Swaps in a two-helix minibinder against a TlpA family protein disulfide reductase

The target is a TlpA family protein disulfide reductase from Planctomycetales bacterium, and the sequence shown may be one domain of it.

Target sequence: MPRVRLAHFLLLLVAIAVGCGRSEPPTVPLPLGSVLPPLSAQGWINGPPPEASDLRERAVVIVAWAYWCAPCLQEMPQLVNIQQELSELPVQFIALTAVEEDGLEETRLQLVRHQVTWPNGYGAASSLKQLGISAIPALMVFDRQGRLTWQGEYAQDLAEAIQAAMAE

Starting binder sequence: MTPEEKRERREEILETLELFAWSLDANAKWFAEKEEKGEMDDPDVKFTAAHVRRNMQETIEEAQELIEELKQ

A model of the two together, with the target as the first chain:
């Protein structure tokens, strides 16, 4: 009976989709110009991010991901390359995952494997919800005044978006 | 496509499918752990579960497309 796992999981998805309406409203995308909200997480890997006063005058890149997200992992080398190419500029990457402490070992392993050095908040479902993130991977760029200037799913345009945000 | 380009594309697809299989297994294990701990009613777990379900559906759909490409 080892093959029942995938079928059982798919049946669980159907059961939830058929339930008595939606208990939670759909996540609303964050409008451009929105102010970066305070970020909360159960804990932080690679240290906590700089405090809000220290983020002033920096572009902020929010990376929403999870260790089990294949497209997130496929994108990680490009994110690391972009961060390294822009390392002399006032840019702060901050990653958020809804994965909680019980997935911390897997989360750490992926960060080490990909040589990710920026702060990663885990157990950050409330922050992801406040950012209007309804799917991962997700990327958001906030300018030096803390306003959202760009969001996307893929890193293809990220470097240009960061540079534009820094010019603000 | 040249024979070498076709070979390289097939290798890329196989590596991607291996990652997809790993990802789906990790998702299934995540659900099993949350069910075992009795945490499926926690609002933050419900939020994460919605993302996990969406990721699994999209991963399966993309895997099916890649498998069809391999058959060509």
């Amino acid at each position: 009976m080892p093959r029942v796992r995938l079928a059982h999981f798919l049946l669980l998805l159907v059961a939830i989709a058929v339930g008595c309406g939606r208990s939670e409203p759909p996540t609303v995308p964050l409008p451009l110009g929105s102010v970066l909200p305070p970020l909360s997480a159960q804990g932080w890997i690679n240290g906590p991010p700089p405090e809000a006063s220290d983020l002033r005058e920096r572009a902020v890149v929010i990376v929403a991901w999870a260790y089990w997200c294949a497209p997130c992992l496929q994108e990680m080398p490009q994110l690391v390359n972009i961060q390294q190419e822009l390392s002399e500029l006032p840019v702060q990457f901050i990653a958020l995952t809804a994965v909680e402490e019980d997935g911390l070992e897997e989360t750490r392993l992926q960060l080490v494997r990909h040589q990710v050095t920026w702060p990663n908040g885990y157990g950050a479902a409330s922050s992801l919800k406040q950012l209007g993130i309804s799917a991962i991977p997700a990327l958001m760029v906030f300018d030096r005044q803390g306003r959202l200037t760009w969001q996307g799913e893929y890193a293809q345009d990220l470097a240009e978006a960061i540079q534009a945000a820094m010019a603000e | 496509m040249t024979p070498e380009e076709k070979r390289e594309r097939r290798e890329e697809i196989l590596e991607t499918l291996e990652l997809f299989a790993w990802s789906l297994d990790a998702n299934a294990k995540w659900f099993a752990e949350k069910e075992e701990k009795g945490e499926m009613d926690d609002p933050d777990v419900k939020f994460t579960a919605a993302h996990v379900r969406r990721n699994m559906q999209e991963t399966i759909e993309e895997a099916q497309e890649l498998i069809e490409e391999l058959k060509q």

Both the structures and the effects on binding described here were computed from models, and no experiment has yet tested them.

Trial 1 made the swap K37L on helix 1 of the binder. Following K37L, the target was predicted to be bound worse than by the template, meaning the best design so far, so the template stayed as it was. Lys37 had formed a salt bridge with the target's Asp102. The model could not place Leu37 reliably, so its new surroundings are uncertain. A likely reason for the loss is that leucine carries no charge and cannot pair with an aspartate.

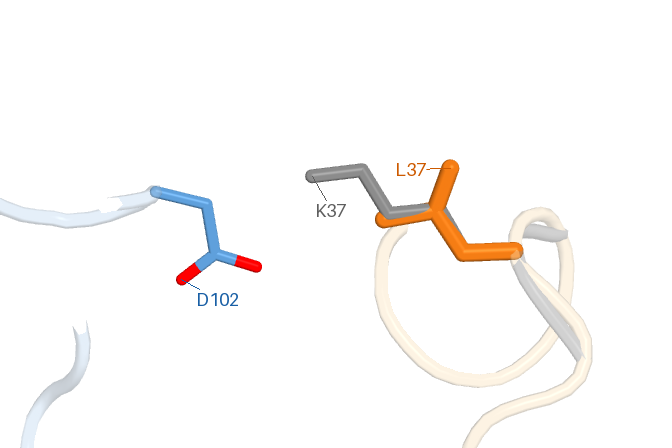
K37L on the binder, with the variant laid onto the earlier design's pose and the target's Asp102 drawn; the old side chain is gray, the new one orange and the target's residue blue. The close-ups each come from a single predicted structure, whose polar contacts are dashed; the description keeps to bonds found in a majority of the models.

Trial 2 made the swap V52A on helix 2. Against the target, the V52A form was predicted to perform far better than the template, and it became the new template. Val52 had rested against the target's Trp68, and the smaller Ala52 still did. The listed contact was therefore the same before and after, and it does not explain so large a gain.

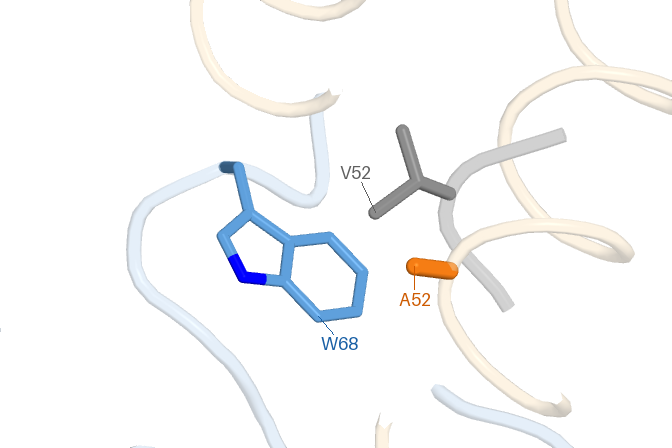
V52A on the binder, beside the target's Trp68.

Trial 3 made the swap F47R on helix 2. Predicted engagement of the target by the F47R variant waned badly, and the swap was dropped. Phe47 had nestled against the target's Ala98, Ala125, Leu128 and the chain of Lys129. Arg47 could not be positioned with any confidence. The probable trouble is that arginine brings a positive charge to a largely nonpolar patch that also has a lysine beside it.

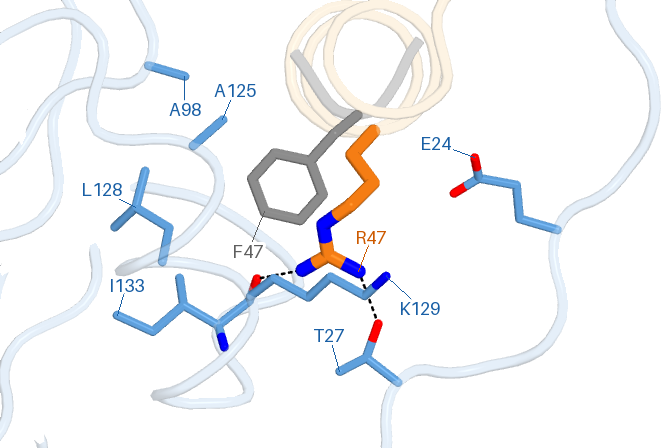
F47R on the binder, with the target's Glu24, Thr27, Ala98, Ala125, Leu128, Lys129 and Ile133 drawn.

Trial 4 made the swap K46W on helix 2. In the K46W variant, the interaction with the target was predicted to be weakened, and the template was kept. Lys46 had sat near the target's Arg22, a pairing of like charges that ought to be mildly unfavorable. Trp46 removed that clash but settled into no lasting contact of its own. The contacts alone do not show why the result was worse.

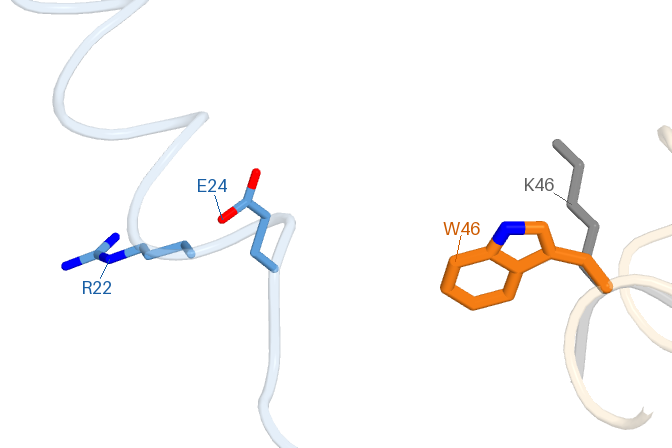
K46W on the binder, near the target's Arg22 and Glu24.

Trial 5 made the swap E33R on helix 1. With E33R, the predicted hold of the binder on the target tightened greatly, and the swap was carried forward. Glu33 had lain close to the target's Asp102, negative beside negative. Arg33 instead made a hydrogen bond to the backbone of Asp102, lay against that residue and formed a salt bridge with the target's Glu106. Nearby, the binder's Trp30 gained contact with the target's Trp68 while the binder's Trp22 lost it. The simplest inference is that a positive side chain suits this acidic part of the target.

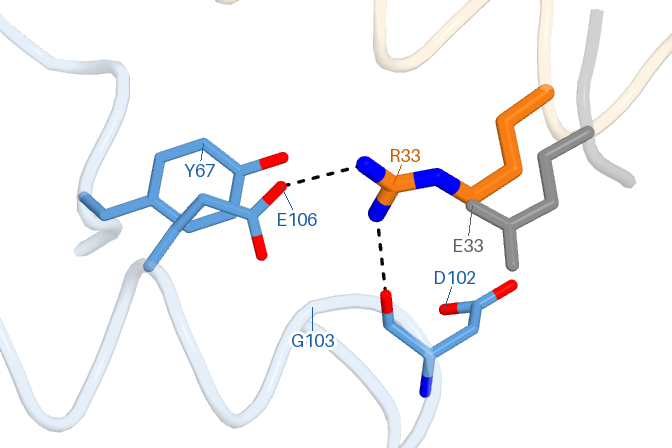
E33R on the binder, with the target's Tyr67, Asp102, Gly103 and Glu106 drawn.

Trial 6 made two swaps together, W22I on helix 1 and Q64L on helix 2. The binder with W22I and Q64L was predicted to match the template, which was left unchanged. Trp22 had leaned on the target's Tyr67 and Leu73, whereas Ile22 kept no lasting contact. Position 64 had none before or after. Two other contacts also vanished: the hydrogen bond from the binder's Ser23 to the backbone of the target's Trp68, and the touch of the binder's Arg54 on the target's Ala135. The contacts do not explain how binding held up despite these losses.

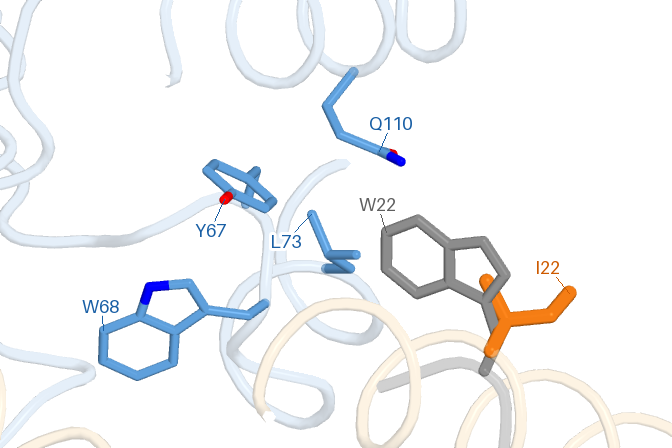
W22I on the binder, with the target's Tyr67, Trp68, Leu73 and Gln110 drawn.

Trial 7 paired V45S with N55D, both on helix 2. Following V45S and N55D, the target was predicted to be bound far worse than by the template, and neither swap was kept. Val45 had only grazed the target's Glu100, and Ser45 did not reach it steadily. Asn55 had lain against the target's Trp68, and Asp55 still did. Such small changes in contact do not account for a large loss, and the pairing leaves open which swap was responsible.

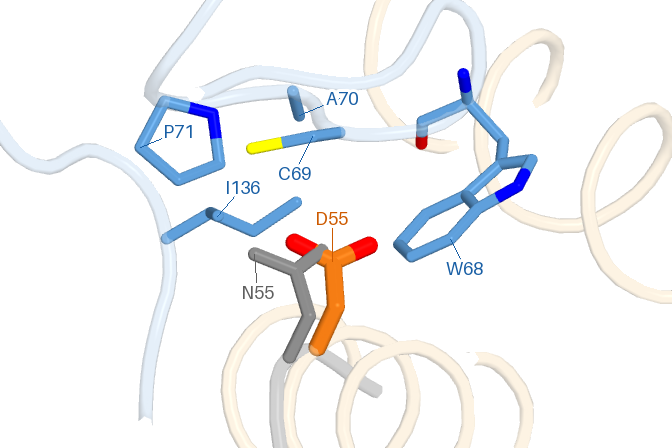
N55D on the binder, with the target's Trp68, Cys69, Ala70, Pro71 and Ile136 drawn.

Trial 8 paired R33Y on helix 1 with A52D on helix 2. Against the target, the form with R33Y and A52D was predicted to perform far worse than the template, which stood. Arg33 had bonded to the backbone of the target's Asp102 and bridged to its Glu106, while Ala52 had touched the target's Trp68. Neither new side chain could be placed reliably. Tyr33 lacks the positive charge that had faced two acidic residues, which may be part of the loss, but the share due to A52D cannot be separated.

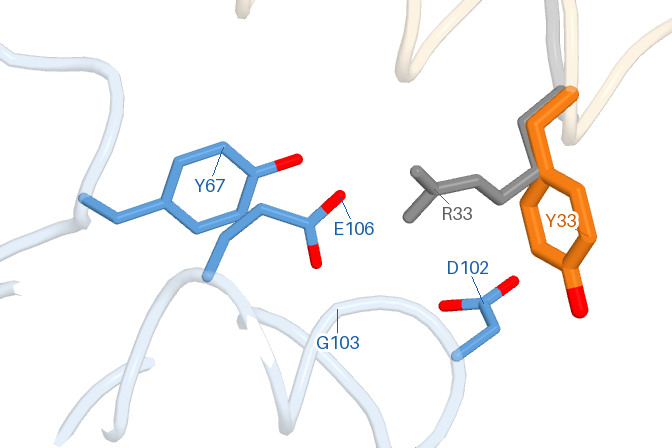
R33Y on the binder, with the variant laid onto the earlier design's pose and the target's Tyr67, Asp102, Gly103 and Glu106 drawn.

Trial 9 paired L19F with K34R, both on helix 1. Predicted engagement of the target by the variant with L19F and K34R waned sharply, and both swaps were dropped. Leu19 had rested on the target's Ala70 and Gln74, and Phe19 added Leu73 to these. Lys34 had bridged to the target's Glu100 and Asp102, but Arg34 kept only Asp102. Elsewhere, the binder's Trp22 lost its contact with the target's Tyr67, its Phe47 lost Ala98, and its Asp44 no longer sat near the like-charged Glu100. The lost salt bridge and nonpolar contacts may together have outweighed what Phe19 gained.

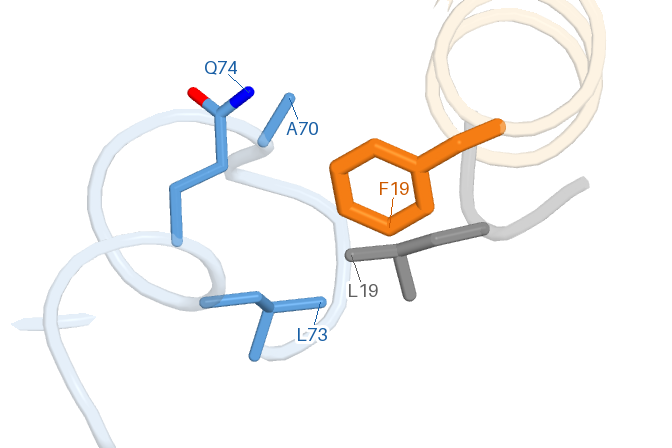
L19F on the binder, beside the target's Ala70, Leu73 and Gln74.

Trial 10 paired H51M with E58F, both on helix 2. In the variant with H51M and E58F, the interaction with the target was predicted to be strengthened, and both swaps were carried forward. His51 had touched the target's Ile133 and Ser134 and bonded to the backbone of Ser134. Met51 gave up that hydrogen bond and lay against Ser134, Ala135 and Ile136. Glu58 had made no lasting contact, while Phe58 reached the target's Pro71. Added nonpolar contact is a reasonable explanation, though the trial does not show how much each swap contributed.

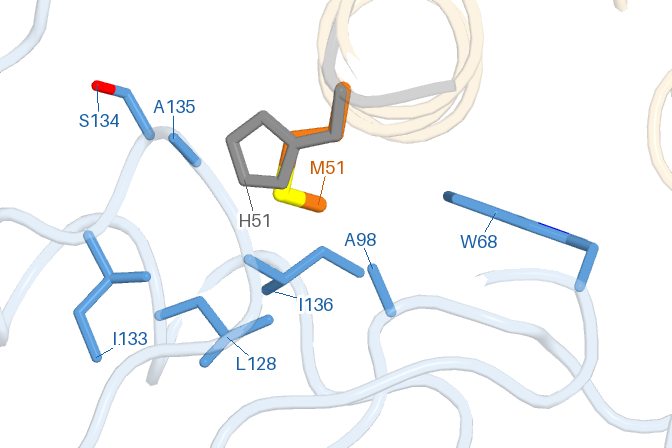
H51M on the binder, with the target's Trp68, Ala98, Leu128, Ile133, Ser134, Ala135 and Ile136 drawn.

Trial 11 made the swap T16S on helix 1. With T16S, the predicted hold of the binder on the target was about the same, and the template was not changed. Thr16 had lightly brushed the target's Gln74, and Ser16 formed a hydrogen bond to it. That extra bond probably added little at a contact that was slight to begin with.

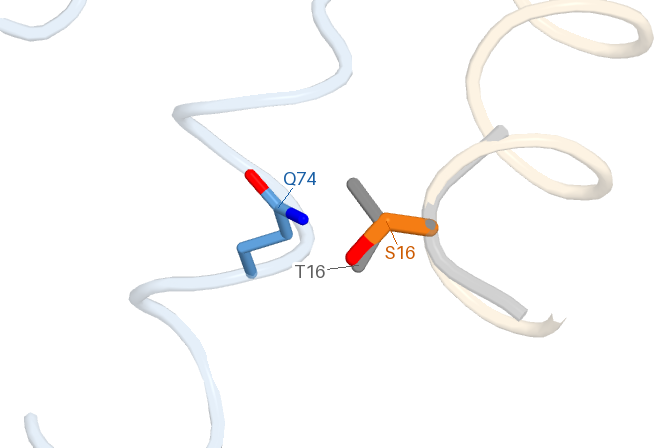
T16S on the binder, beside the target's Gln74.

Trial 12 paired P43A with F58L, both on helix 2. The binder with P43A and F58L was predicted to match the template closely, and neither swap was adopted. Pro43 had made only a glancing contact with the target's Lys129, and Ala43 did likewise. Phe58 had lain against the target's Pro71, but Leu58 found no lasting contact. The contact with Pro71 may therefore matter only modestly, unless P43A made up for its loss.

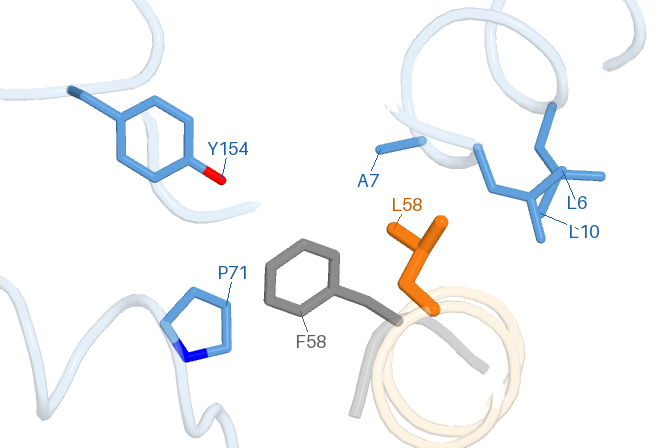
F58L on the binder, with the target's Leu6, Ala7, Leu10, Pro71 and Tyr154 drawn.

Trial 13 paired A26P on helix 1 with F47M on helix 2. Following A26P and F47M, the target was predicted to be bound worse than by the template, which was retained. Ala26 had touched the target's Tyr67 and Trp68, and Pro26 kept only Tyr67. Phe47 had covered Ala98, Ala125, Leu128 and Lys129, and Met47 lost Ala98. The binder's Thr16 gained a hydrogen bond to the target's Gln74, but Trp22 lost Tyr67, Ser23 lost its bond to the backbone of Trp68, and Met51 lost Ala135. Proline tends to disturb a helix, which may have contributed, but the two swaps cannot be told apart.

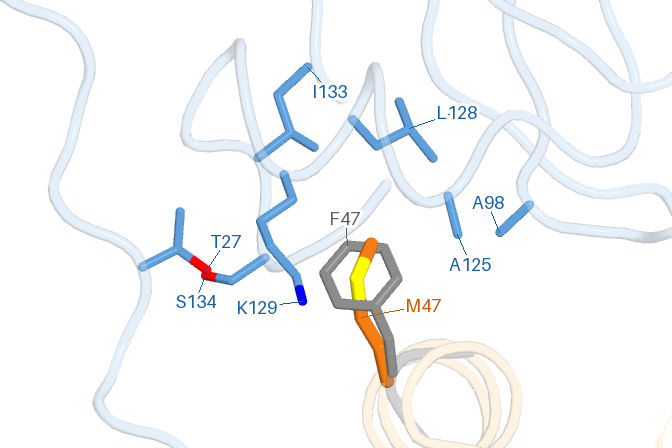
F47M on the binder, with the target's Thr27, Ala98, Ala125, Leu128, Lys129, Ile133 and Ser134 drawn.

Trial 14 paired S23K with A26F, both on helix 1. Against the target, the form with S23K and A26F was predicted to perform far worse than the template, and both swaps were dropped. Ser23 had bonded to the backbone of the target's Trp68 and touched its Ala70, while Ala26 had rested on Tyr67 and Trp68. Neither replacement could be placed with confidence. Both are much larger than the residues they replaced, so crowding is a plausible cause.

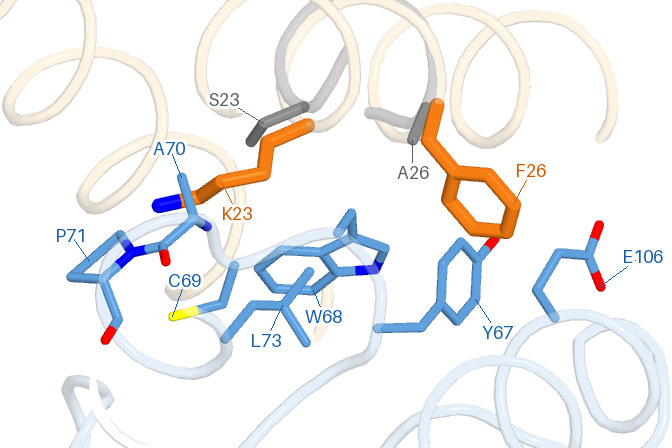
S23K and A26F on the binder, with the variant laid onto the earlier design's pose and the target's Tyr67, Trp68, Cys69, Ala70, Pro71, Leu73 and Glu106 drawn.

Trial 15 made the swap A52H on helix 2. Predicted engagement of the target by the A52H variant waned, and Ala52 stayed in the template. His52 still lay against the target's Trp68 and added a hydrogen bond to it. The binder's Asn27 also gained a bond to the backbone of Trp68, and Arg33 gained a bond to Tyr67 and a salt bridge with Asp102. In exchange, Arg33 lost its bond to the backbone of Asp102, Ala26 lost Tyr67, and Trp30 lost Trp68. The bulkier histidine may have cost more in surrounding contacts than its new polar ones returned.

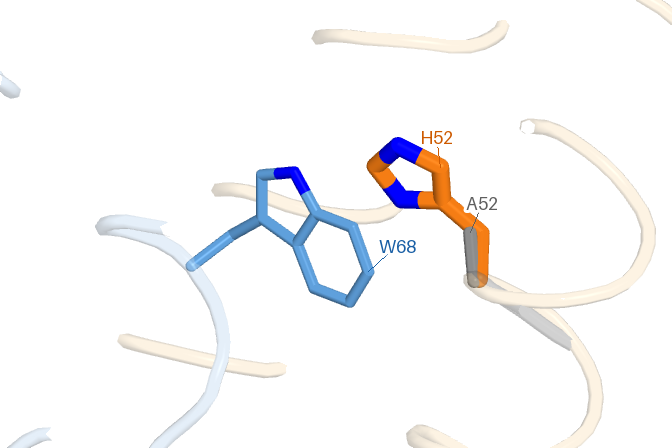
A52H on the binder, with the old binder laid onto the new pose and the target's Trp68 drawn.

Trial 16 made the swap F47Y on helix 2. In the F47Y variant, the interaction with the target was predicted to be essentially preserved, and the template remained in place. Tyr47 kept every neighbor of Phe47 and added a hydrogen bond to the backbone of the target's Ile133. Meanwhile, the binder's Asn55 lost its bond to the backbone of Trp68. One polar gain and one polar loss may roughly have cancelled, with the aromatic ring kept throughout.

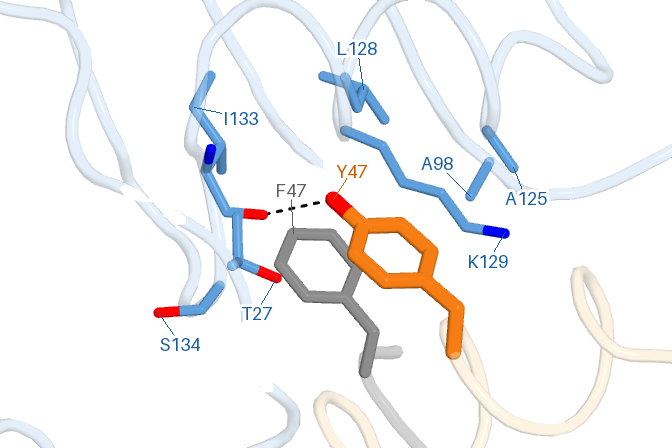
F47Y on the binder, with the target's Thr27, Ala98, Ala125, Leu128, Lys129, Ile133 and Ser134 drawn.

Trial 17 made the swap E15D on helix 1. With E15D, the predicted hold of the binder on the target was about the same, and the swap was not adopted. Neither Glu15 nor Asp15 made lasting contact with the target, and both carry the same negative charge, so little change would be expected.

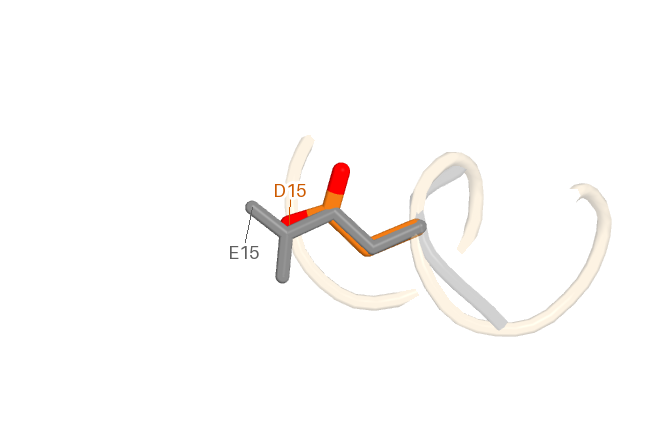
E15D on the binder, with the old binder laid onto the new pose and no target residue close enough to be drawn.

The best design overall was the one from trial 10, which combined V52A, E33R, H51M and E58F. It was predicted to bind far better than the starting design.

Final binder sequence: MTPEEKRERREEILETLELFAWSLDANAKWFARKEEKGEMDDPDVKFTAAMARRNMQFTIEEAQELIEELKQ

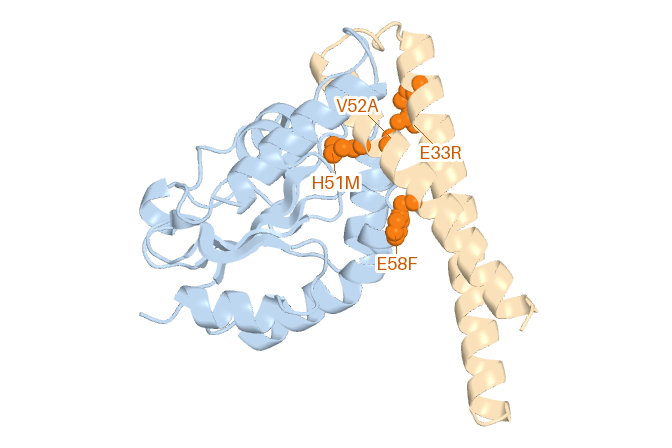
The whole final complex, with the target in pale blue, the binder in pale orange and the side chains that differ from the start as orange spheres.

Taken together, the predictions favor a binder that meets this target's acidic stretch, Glu100, Asp102 and Glu106, with positive side chains on helix 1. Arg33 and Lys37 have the clearest support. Lys34 fits the same pattern, though its replacement by arginine was tried only alongside L19F. A negative charge at position 33 is best avoided.

On helix 2, the predictions favor an aromatic residue at position 47, against Ala98, Ala125, Leu128 and Lys129. Phenylalanine and tyrosine served about equally well, while arginine was strongly disfavored. Methionine was tried there only with A26P, so its own effect is unknown.

Around the target's Trp68, small residues look best. Alanine at position 52 was preferred to valine and histidine, and to aspartate in a joint trial. Ser23 and Ala26 also appear worth keeping small, although their larger replacements were tested together. Asn55 is a sensible residue to keep, but the evidence against aspartate there comes from a paired trial.

Met51 and Phe58 improved the prediction as a pair, which supports nonpolar side chains near Ser134 to Ile136 and Pro71. Phe58 may be the less critical of the two positions' contacts, since leucine there, together with P43A, made little difference. Trp22 likewise has not been shown to be essential. Swaps at positions 15 and 16 changed little, so they offer less to gain than the charged and nonpolar contacts above.